User: Which surface of the target does this minibinder cover? The target is a disease resistance R13L4/SHOC-2-like LRR domain-containing protein from Emiliania huxleyi.

Target sequence: LERLELQYNSISGTVPPDTSKLSQLDRLYLNGNSISGTIPAETSKLSQLKILDLHDNSISGTIPPDTGKLSQLTYLILHSNPISGTIPPDMGKLSQLGTLSLHDDLISGTIPAETSKLSQLKILELHGNSISGTVPAETSKLSQLKILELNGNSISGTIPAETSKLSQLKILELHDNSISGTVPPDTGKLSQLDRLYLNGN

Starting binder: MSEVEREMREAFKKVMDDSLDAGLDLEEIKRRFDKLKLKFIHKYPDSQDAFDILAEVYAEHQHEVRKRLRERAAQ

This is the structural model for those sequences.
């Protein structure tokens, strides 16, 4: 079995740890159900997994640190759950990851500097959490990033000048945080940028 | 722009425009976008390029819907 698609049903209960025995699974879609419990640590054993989509459930607990072992993962979608805790630094090991979506969860802590290792990342959606600290200057290393949404958190400090290096960026949302200072002068060089929203800061 | 990308952008734009004209809220529009995303996942099940395009188009249109709903609420 390579693909399990159960999205948008009325499934309840939890994600079974024995899901890890589906060793050929490369796509798991459980989004849009009433699944509860936590993400099992055993999920990291799905070594072929490219897509994990658990959004819009009632999944709680934290993101397992061993999630970084899913070396084939290209899409990790966990948004709209009561997932808490912090973003594990080992997430930076997901060298194939193109999309990380954790928005509208209960995530706290800071954006780890290790997120800069996600060299294939095109979409980073972290909005609507309780993330704090600053926008890491290292975020500028995400040279393929097209969408960065950090709005609706508790992020502080200033916008790093290095942000102007994100030449592929189309969407940058920073509103509803505690960001201060000025818009970096070179931001006008982001020729593909449609939007820059800073209101609520 | 590839034909796959054009197809996806036209479809998401139509769903967005129809949904906004019908006065749907964000949750209702999200569900319609998720159904459209699933349709394209099934149409191009083995193409990584198609998945990358779909992810981008989906995220762009969700962002545009949030923008349009914010603007409507401010009037």
């Amino acid at each position: 079995l390579e693909r399990l698609e159960l999205q948008y049903n009325s499934i309840s209960g939890t994600v079974p740890p024995d899901t890890s025995k589906l060793s050929q699974l490369d796509r798991l879609y459980l989004n849009g159900n009433s699944i509860s419990g936590t993400i099992p640590a055993e999920t990291s054993k799905l070594s072929q997994l490219k897509i994990l989509d658990l959004h819009d459930n009632s999944i709680s607990g934290t993101i397992p640190p061993d999630t970084g072992k899913l070396s084939q993962l290209t899409y990790l979608i966990l948004h709209s759950n009561p997932i808490s805790g912090t973003i594990p630094p080992d997430m930076g090991k997901l060298s194939q990851l193109g999309t990380l979506s954790l928005h509208d969860d209960l995530i706290s802590g800071t954006i780890p500097a290790e997120t800069s290792k996600l060299s294939q990342l095109k979409i980073l959606e972290l909005h609507g959490n309780s993330i704090s600290g600053t926008v890491p200057a290292e975020t500028s290393k995400l040279s393929q990033l097209k969408i960065l949404e950090l709005n609706g958190n508790s992020i502080s400090g200033t916008i790093p000048a290095e942000t102007s290096k994100l030449s592929q960026l189309k969407i940058l949302e920073l509103h509803d945080n505690s960001i201060s200072g000025t818009v970096p002068p070179d931001t006008g060089k982001l020729s593909q940028l449609d939007r820059l929203y800073l209101n609520g800061n | 722009m590839s034909e796959v990308e054009r197809e996806m952008r036209e479809a998401f734009k139509k769903v967005m425009d129809d949904s906004l004209d019908a006065g749907l809220d964000l949750e209702e529009i999200k569900r319609r976008f998720d159904k459209l995303k699933l349709k394209f996942i099934h149409k191009y099940p083995d193409s990584q390029d198609a998945f990358d395009i779909l992810a981008e188009v989906y995220a762009e249109h969700q962002h545009e819907v949030r923008k349009r709903l914010r603007e409507r609420a401010a009037q």

Reply: It covers the strands and adjoining loops of the leucine-rich repeats, where tyrosines and isoleucines lie among charged side chains. The binder's second and third helices make most of the contacts. All structures and effects here are computed, with outcomes based on a predicted interface score and unconfirmed by experiment.

User: What happens with R to D at binder position 9, L to M at 38 and E to K at 56?

Reply: Predicted affinity falls sharply, and no reliable placement emerges. Binder E56 forms salt bridges with target K146 and K170, so a lysine there probably turns attraction into repulsion, though the other swaps may contribute.

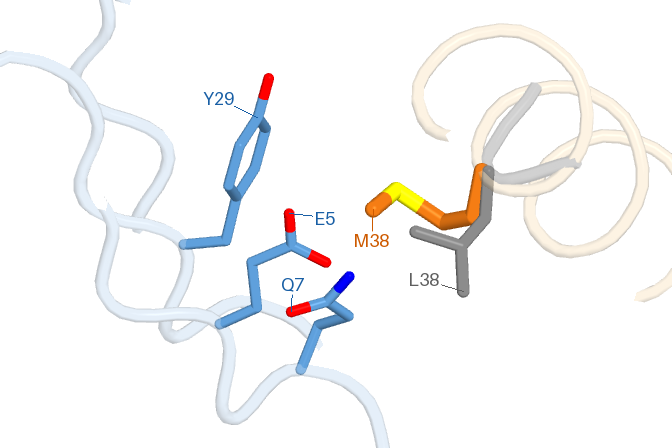
L to M at position 38, overlaid on the earlier pose near target E5, Q7 and Y29, with the old side chain gray, the new orange and target residues blue. The close-ups each come from a single predicted structure, whose polar contacts are dashed; some don't hold up in repeat predictions, and the text doesn't count them.

User: And D to N at 25, L to F at 38, A to M at 55 and E to Y at 64?

Reply: This candidate ranks better and becomes the working design. Binder L38 only grazes the target, whereas F38 rests against target E5, Q7 and Y29, plausibly filling spare room. Binder M55 keeps the contact with target Y75, Y64 brushes target D194, and N25 stays clear. No swap earns sole credit.

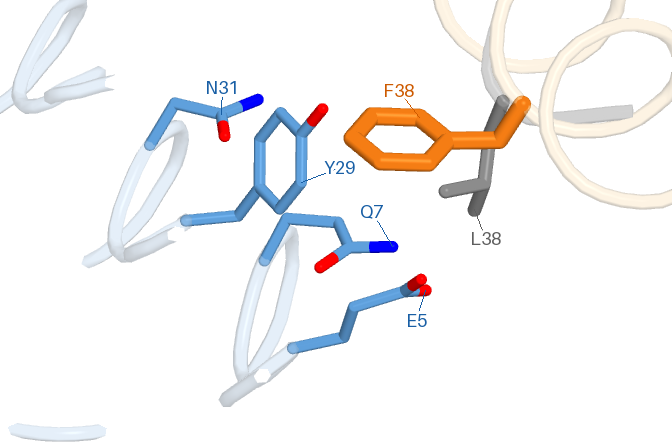
L to F at position 38, with target E5, Q7, Y29 and N31.

User: What about D to E at 34 and D to R at 52?

Reply: The score is about level, so the working design stays. Binder E34 keeps the hydrogen bond to target Y8 but loses the one to H55. Binder R52 gives up a salt bridge with target K122 and approaches positive K146. The contacts don't explain why this costs so little.

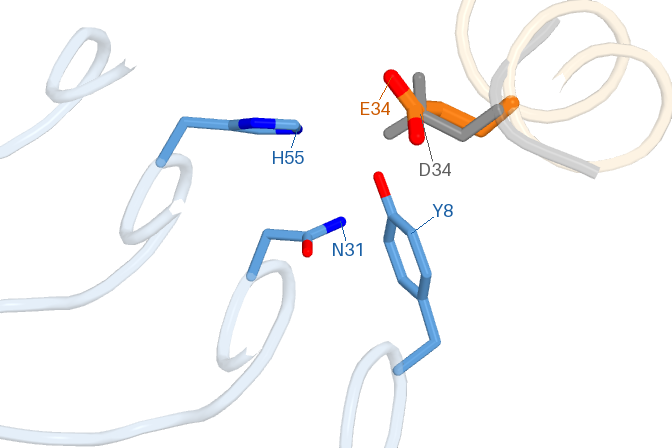
D to E at position 34, with target Y8, N31 and H55.

User: How do F to L at 38 and H to A at 42 fare?

Reply: The candidate is expected to be a much weaker binder. Leucine retains only target Q7, and alanine cannot replace the histidine's hydrogen bond to target E5. Together, the smaller side chains probably leave this patch poorly covered.

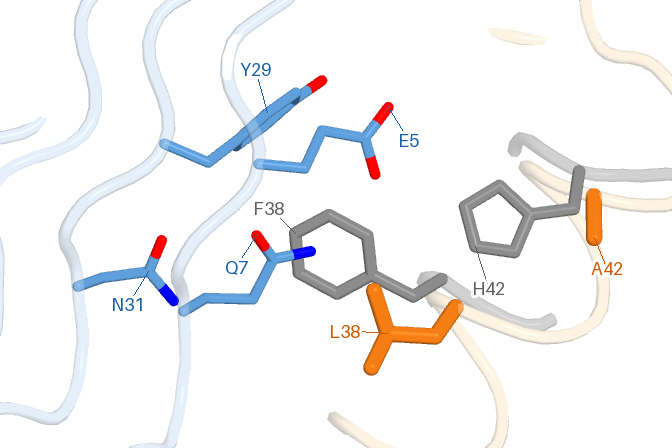
F to L at position 38 and H to A at 42, with target E5, Q7, Y29 and N31.

User: And P to E at 45, F to L at 51 and K to N at 67?

Reply: Predicted affinity is essentially unchanged, and nothing carries forward. Binder E45 adds a salt bridge with target R3, while L51 keeps target Y75 but loses I51. Binder N67 trades a hydrogen bond to target Y197 for one to E173. Gains and losses may cancel.

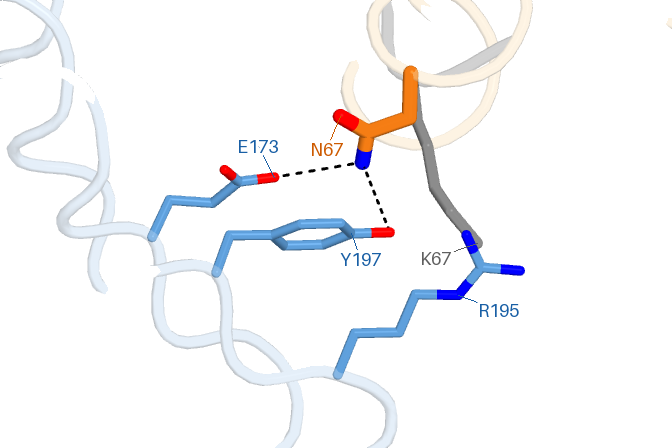
K to N at position 67, with target E173, R195 and Y197.

User: What of F to L at 51, M to D at 55, R to S at 66 and K to Y at 67?

Reply: This ranks far worse, with no dependable binding arrangement. Leucine at 51 is tolerated in the previous candidate, so suspicion falls elsewhere. Aspartate puts charge where methionine meets target Y75, and serine cannot keep the salt bridge to target E149.

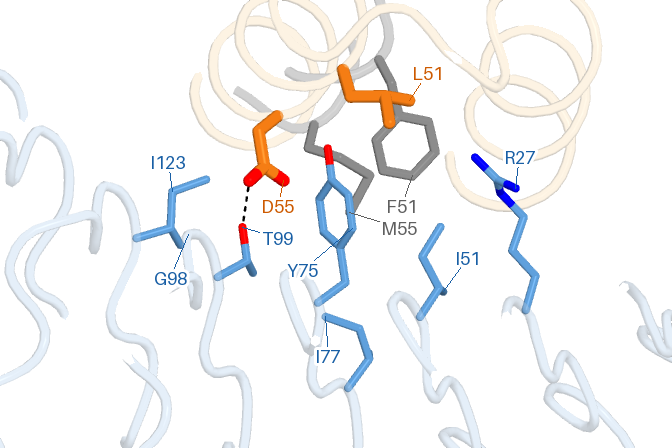
F to L at position 51 and M to D at 55, with target residues including I51, Y75 and T99.

User: How about E to K at 27, F to H at 51 and Q to M at 62?

Reply: The candidate is superior by the score and takes over as the working design. Replacing binder E27 removes a negative charge near target D56, which may ease repulsion. Binder H51 stays against target Y75 and adds a backbone-mediated hydrogen bond, while binder Q48 and D52 also gain bonds to that tyrosine. Neither K27 nor M62 holds a lasting contact.

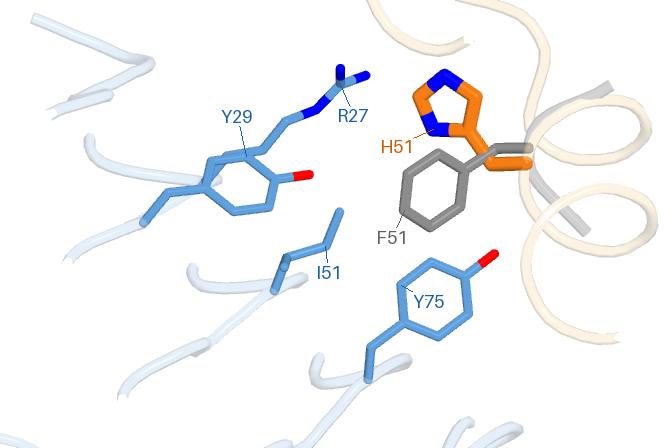
F to H at position 51, with target R27, Y29, I51 and Y75.

User: And D to N at 34, H to Y at 51 and E to P at 60?

Reply: Predicted affinity drops steeply. Binder N34 preserves the contacts with target Y8, but Y51 loses the hydrogen bond to target Y75. Proline removes the salt bridge to target K170 and, lacking a backbone NH, may distort the third helix.

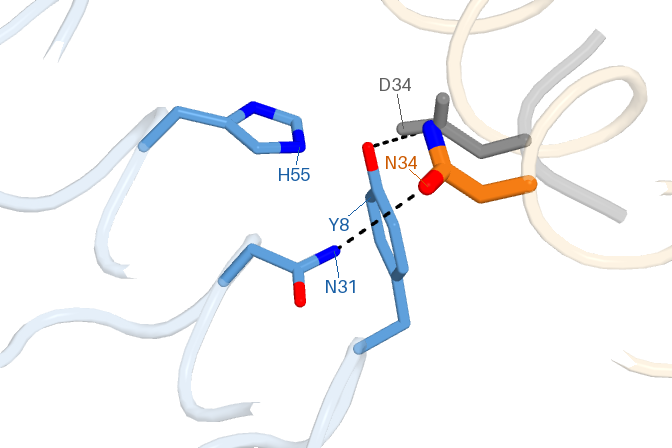
D to N at position 34, with target Y8, N31 and H55.

User: What follows from M to I at 8, L to M at 24, F to E at 38 and Y to E at 64?

Reply: The result is far inferior by the score. Binder E38 loses target Y29 and sets a negative charge beside target E5, a likely liability despite its hydrogen bond to Q7. Binder E64 gains a salt bridge with target R195, which does not rescue the candidate. Positions 8 and 24 stay off the interface.

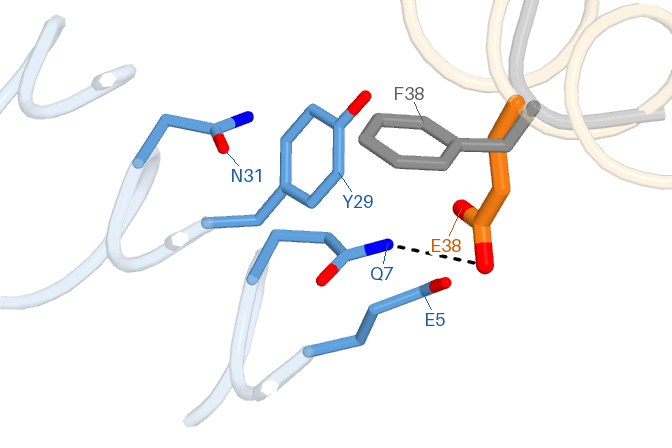
F to E at position 38, with target E5, Q7, Y29 and N31.

User: And H to W at 51 with A to T at 59?

Reply: It ranks worse. Tryptophan reaches target R27 and I51 as well as Y75, and threonine extends from target I123 to E125 and I147. Binder M55, however, loses target T99. Crowding is possible, but the contacts don't settle it.

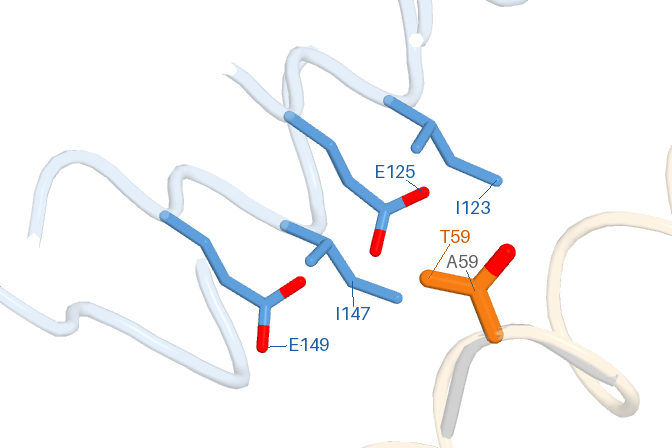
A to T at position 59, with target I123, E125, I147 and E149.

User: What about R to D at 9, R to L at 31, A to L at 59 and E to L at 60?

Reply: Much weaker binding is predicted. Binder D9 makes no contact, and L31 still touches target Y8. Binder L60 keeps target I171 but forfeits the salt bridge to K170, while L59 brings nonpolar bulk against target E125. Either could be costly.

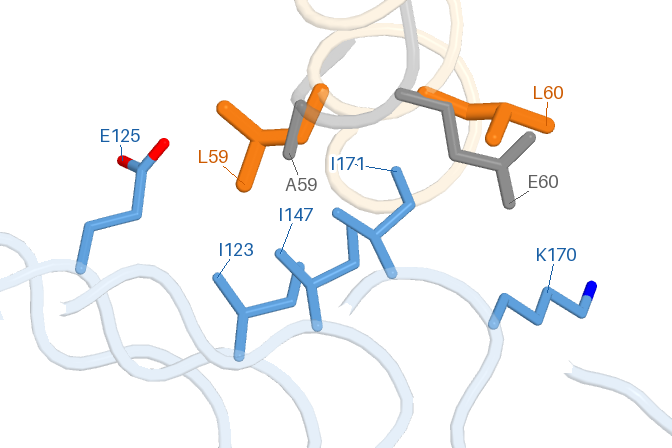
E to L at position 60 and A to L at 59, with target I123, E125, I147, K170 and I171.

User: And K to R at both 30 and 67?

Reply: Predicted affinity rises, making this the working design. Binder R30 keeps the salt bridge with target D56 and the contact with H79, losing a hydrogen bond to S80. Binder K67 has no stable partner in the preceding working design, whereas R67 lies against target Y197 and hydrogen-bonds to it. Arginine's flat, far-reaching tip may suit that ring despite nearby target R195.

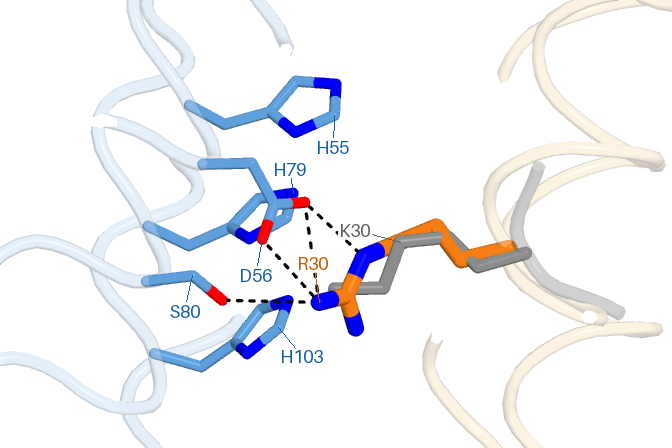
K to R at position 30, with target H55, D56, H79, S80 and H103.

User: How do D to L at 52, E to K at 56, A to G at 59 and E to L at 60 fare?

Reply: They rank far worse, and the model cannot place the binder reliably. The acids being replaced pair with target K122, K146 and K170, so charge matching probably collapses. Glycine may also loosen the helix.

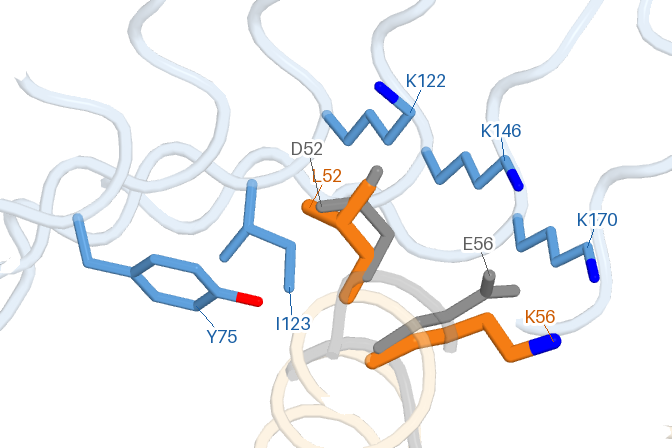
E to K at position 56 and D to L at 52, with target Y75, K122, I123, K146 and K170.

User: What of M to R at 55, A to L at 59 and E to D at 60?

Reply: Predicted affinity falls a long way, leaving the pose uncertain. Arginine brings charge to methionine's place against target Y75 and T99, leucine may crowd target I123, and the shorter aspartate may struggle to reach target K170.

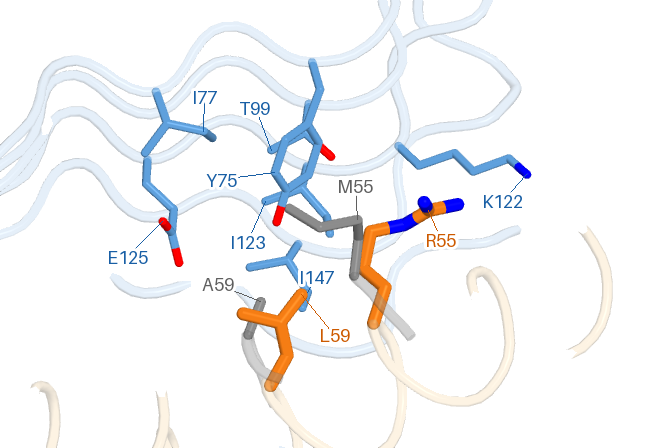
M to R at position 55 and A to L at 59, with target residues including Y75, T99 and I123.

User: And F to L at 38, D to I at 52 and A to W at 59?

Reply: This is expected to bind far more weakly, and no trustworthy complex forms. It removes the ring against target Y29 and the acid paired with target K122, while tryptophan may not fit where alanine meets target I123.

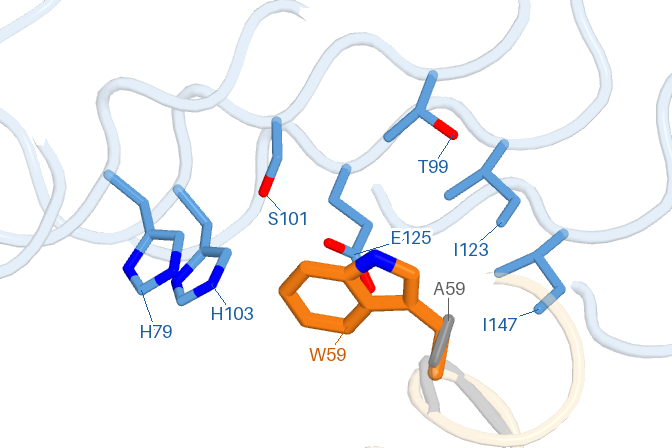
A to W at position 59, overlaid on the earlier pose, with target residues including I123, E125 and I147.

User: How about R to L at 9, F to Y at 38, M to R at 55 and R to Q at 66?

Reply: By the score, it is greatly inferior. Binder Y38 loses target E5 but hydrogen-bonds to N31, R55 bonds to target T74 and T99, and L9 makes no contact. Binder Q66 surrenders salt bridges with target E125 and E149, a loss the new bonds may not offset.

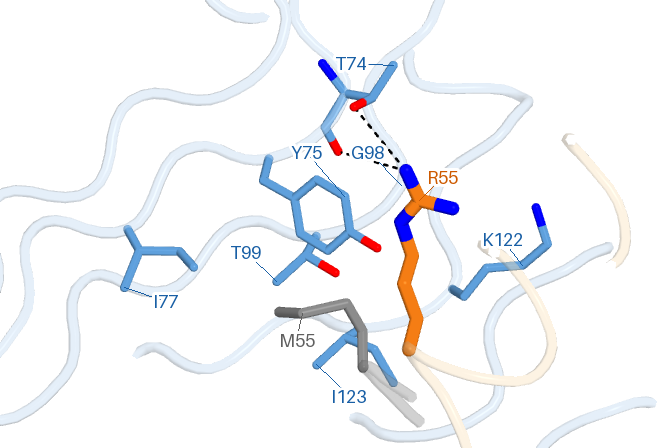
M to R at position 55, with target residues including T74, Y75, G98 and T99.

User: And R to F at 30, R to E at 31 and R to P at 70?

Reply: The candidate ranks far worse. The arginines engage target D56 and H79, Y8, and D176 respectively, and no replacement keeps a contact. Losing these anchors at the interface's edge probably explains the drop.

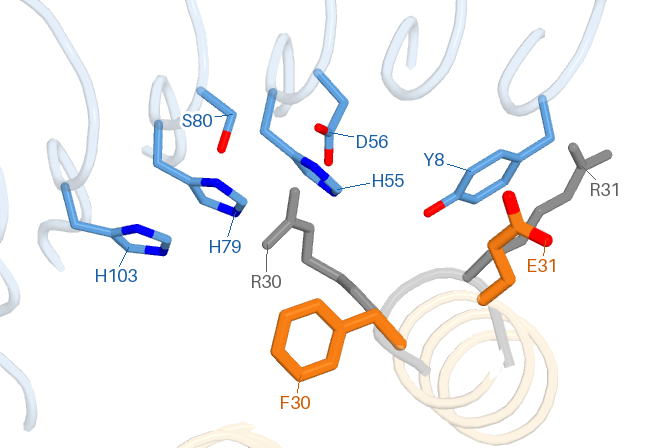
R to F at position 30 and R to E at 31, with target residues including Y8, D56 and H79.

User: Which design comes out best?

Reply: The working design with arginines at 30 and 67, which ranks far better than the start and has a confidently predicted interface. It also carries binder N25, K27, F38, H51, M55, M62 and Y64.

Final binder: MSEVEREMREAFKKVMDDSLDAGLNLKEIRRRFDKLKFKFIHKYPDSQDAHDILMEVYAEHMHYVRRRLRERAAQ

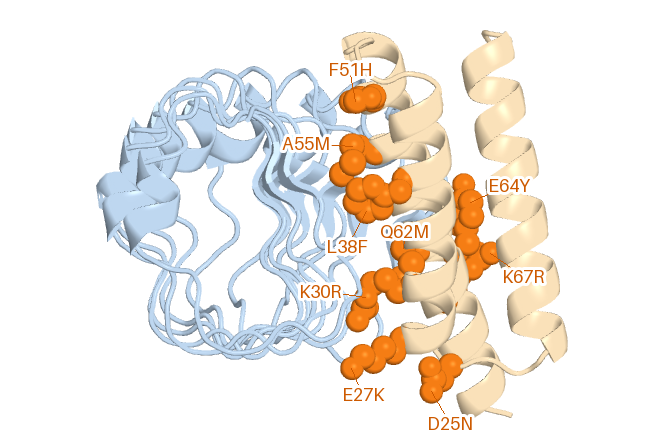
The final complex, with the target pale blue, the binder pale orange and side chains that differ from the start as orange spheres.

User: What does this target want from a binder?

Reply: The predictions favor matched charges around snug, uncharged contacts, though grouped swaps leave individual contributions uncertain. Acids at binder positions 56 and 60 face target K146 and K170, while the acid at 52 seems more dispensable. Arginines at 30, 66 and 70 meet target D56, E125 and E149, and D176, and those at 31 and 67 lie against target Y8 and Y197.

The favored binder also has phenylalanine at 38 against target Y29, histidine at 42 bonding to target E5, histidine at 51 and methionine at 55 against target Y75, and a small alanine at 59 against target I123. The predictions argue against charge at 38 or 55, lysine at 56, bulk at 59 and proline within the third helix.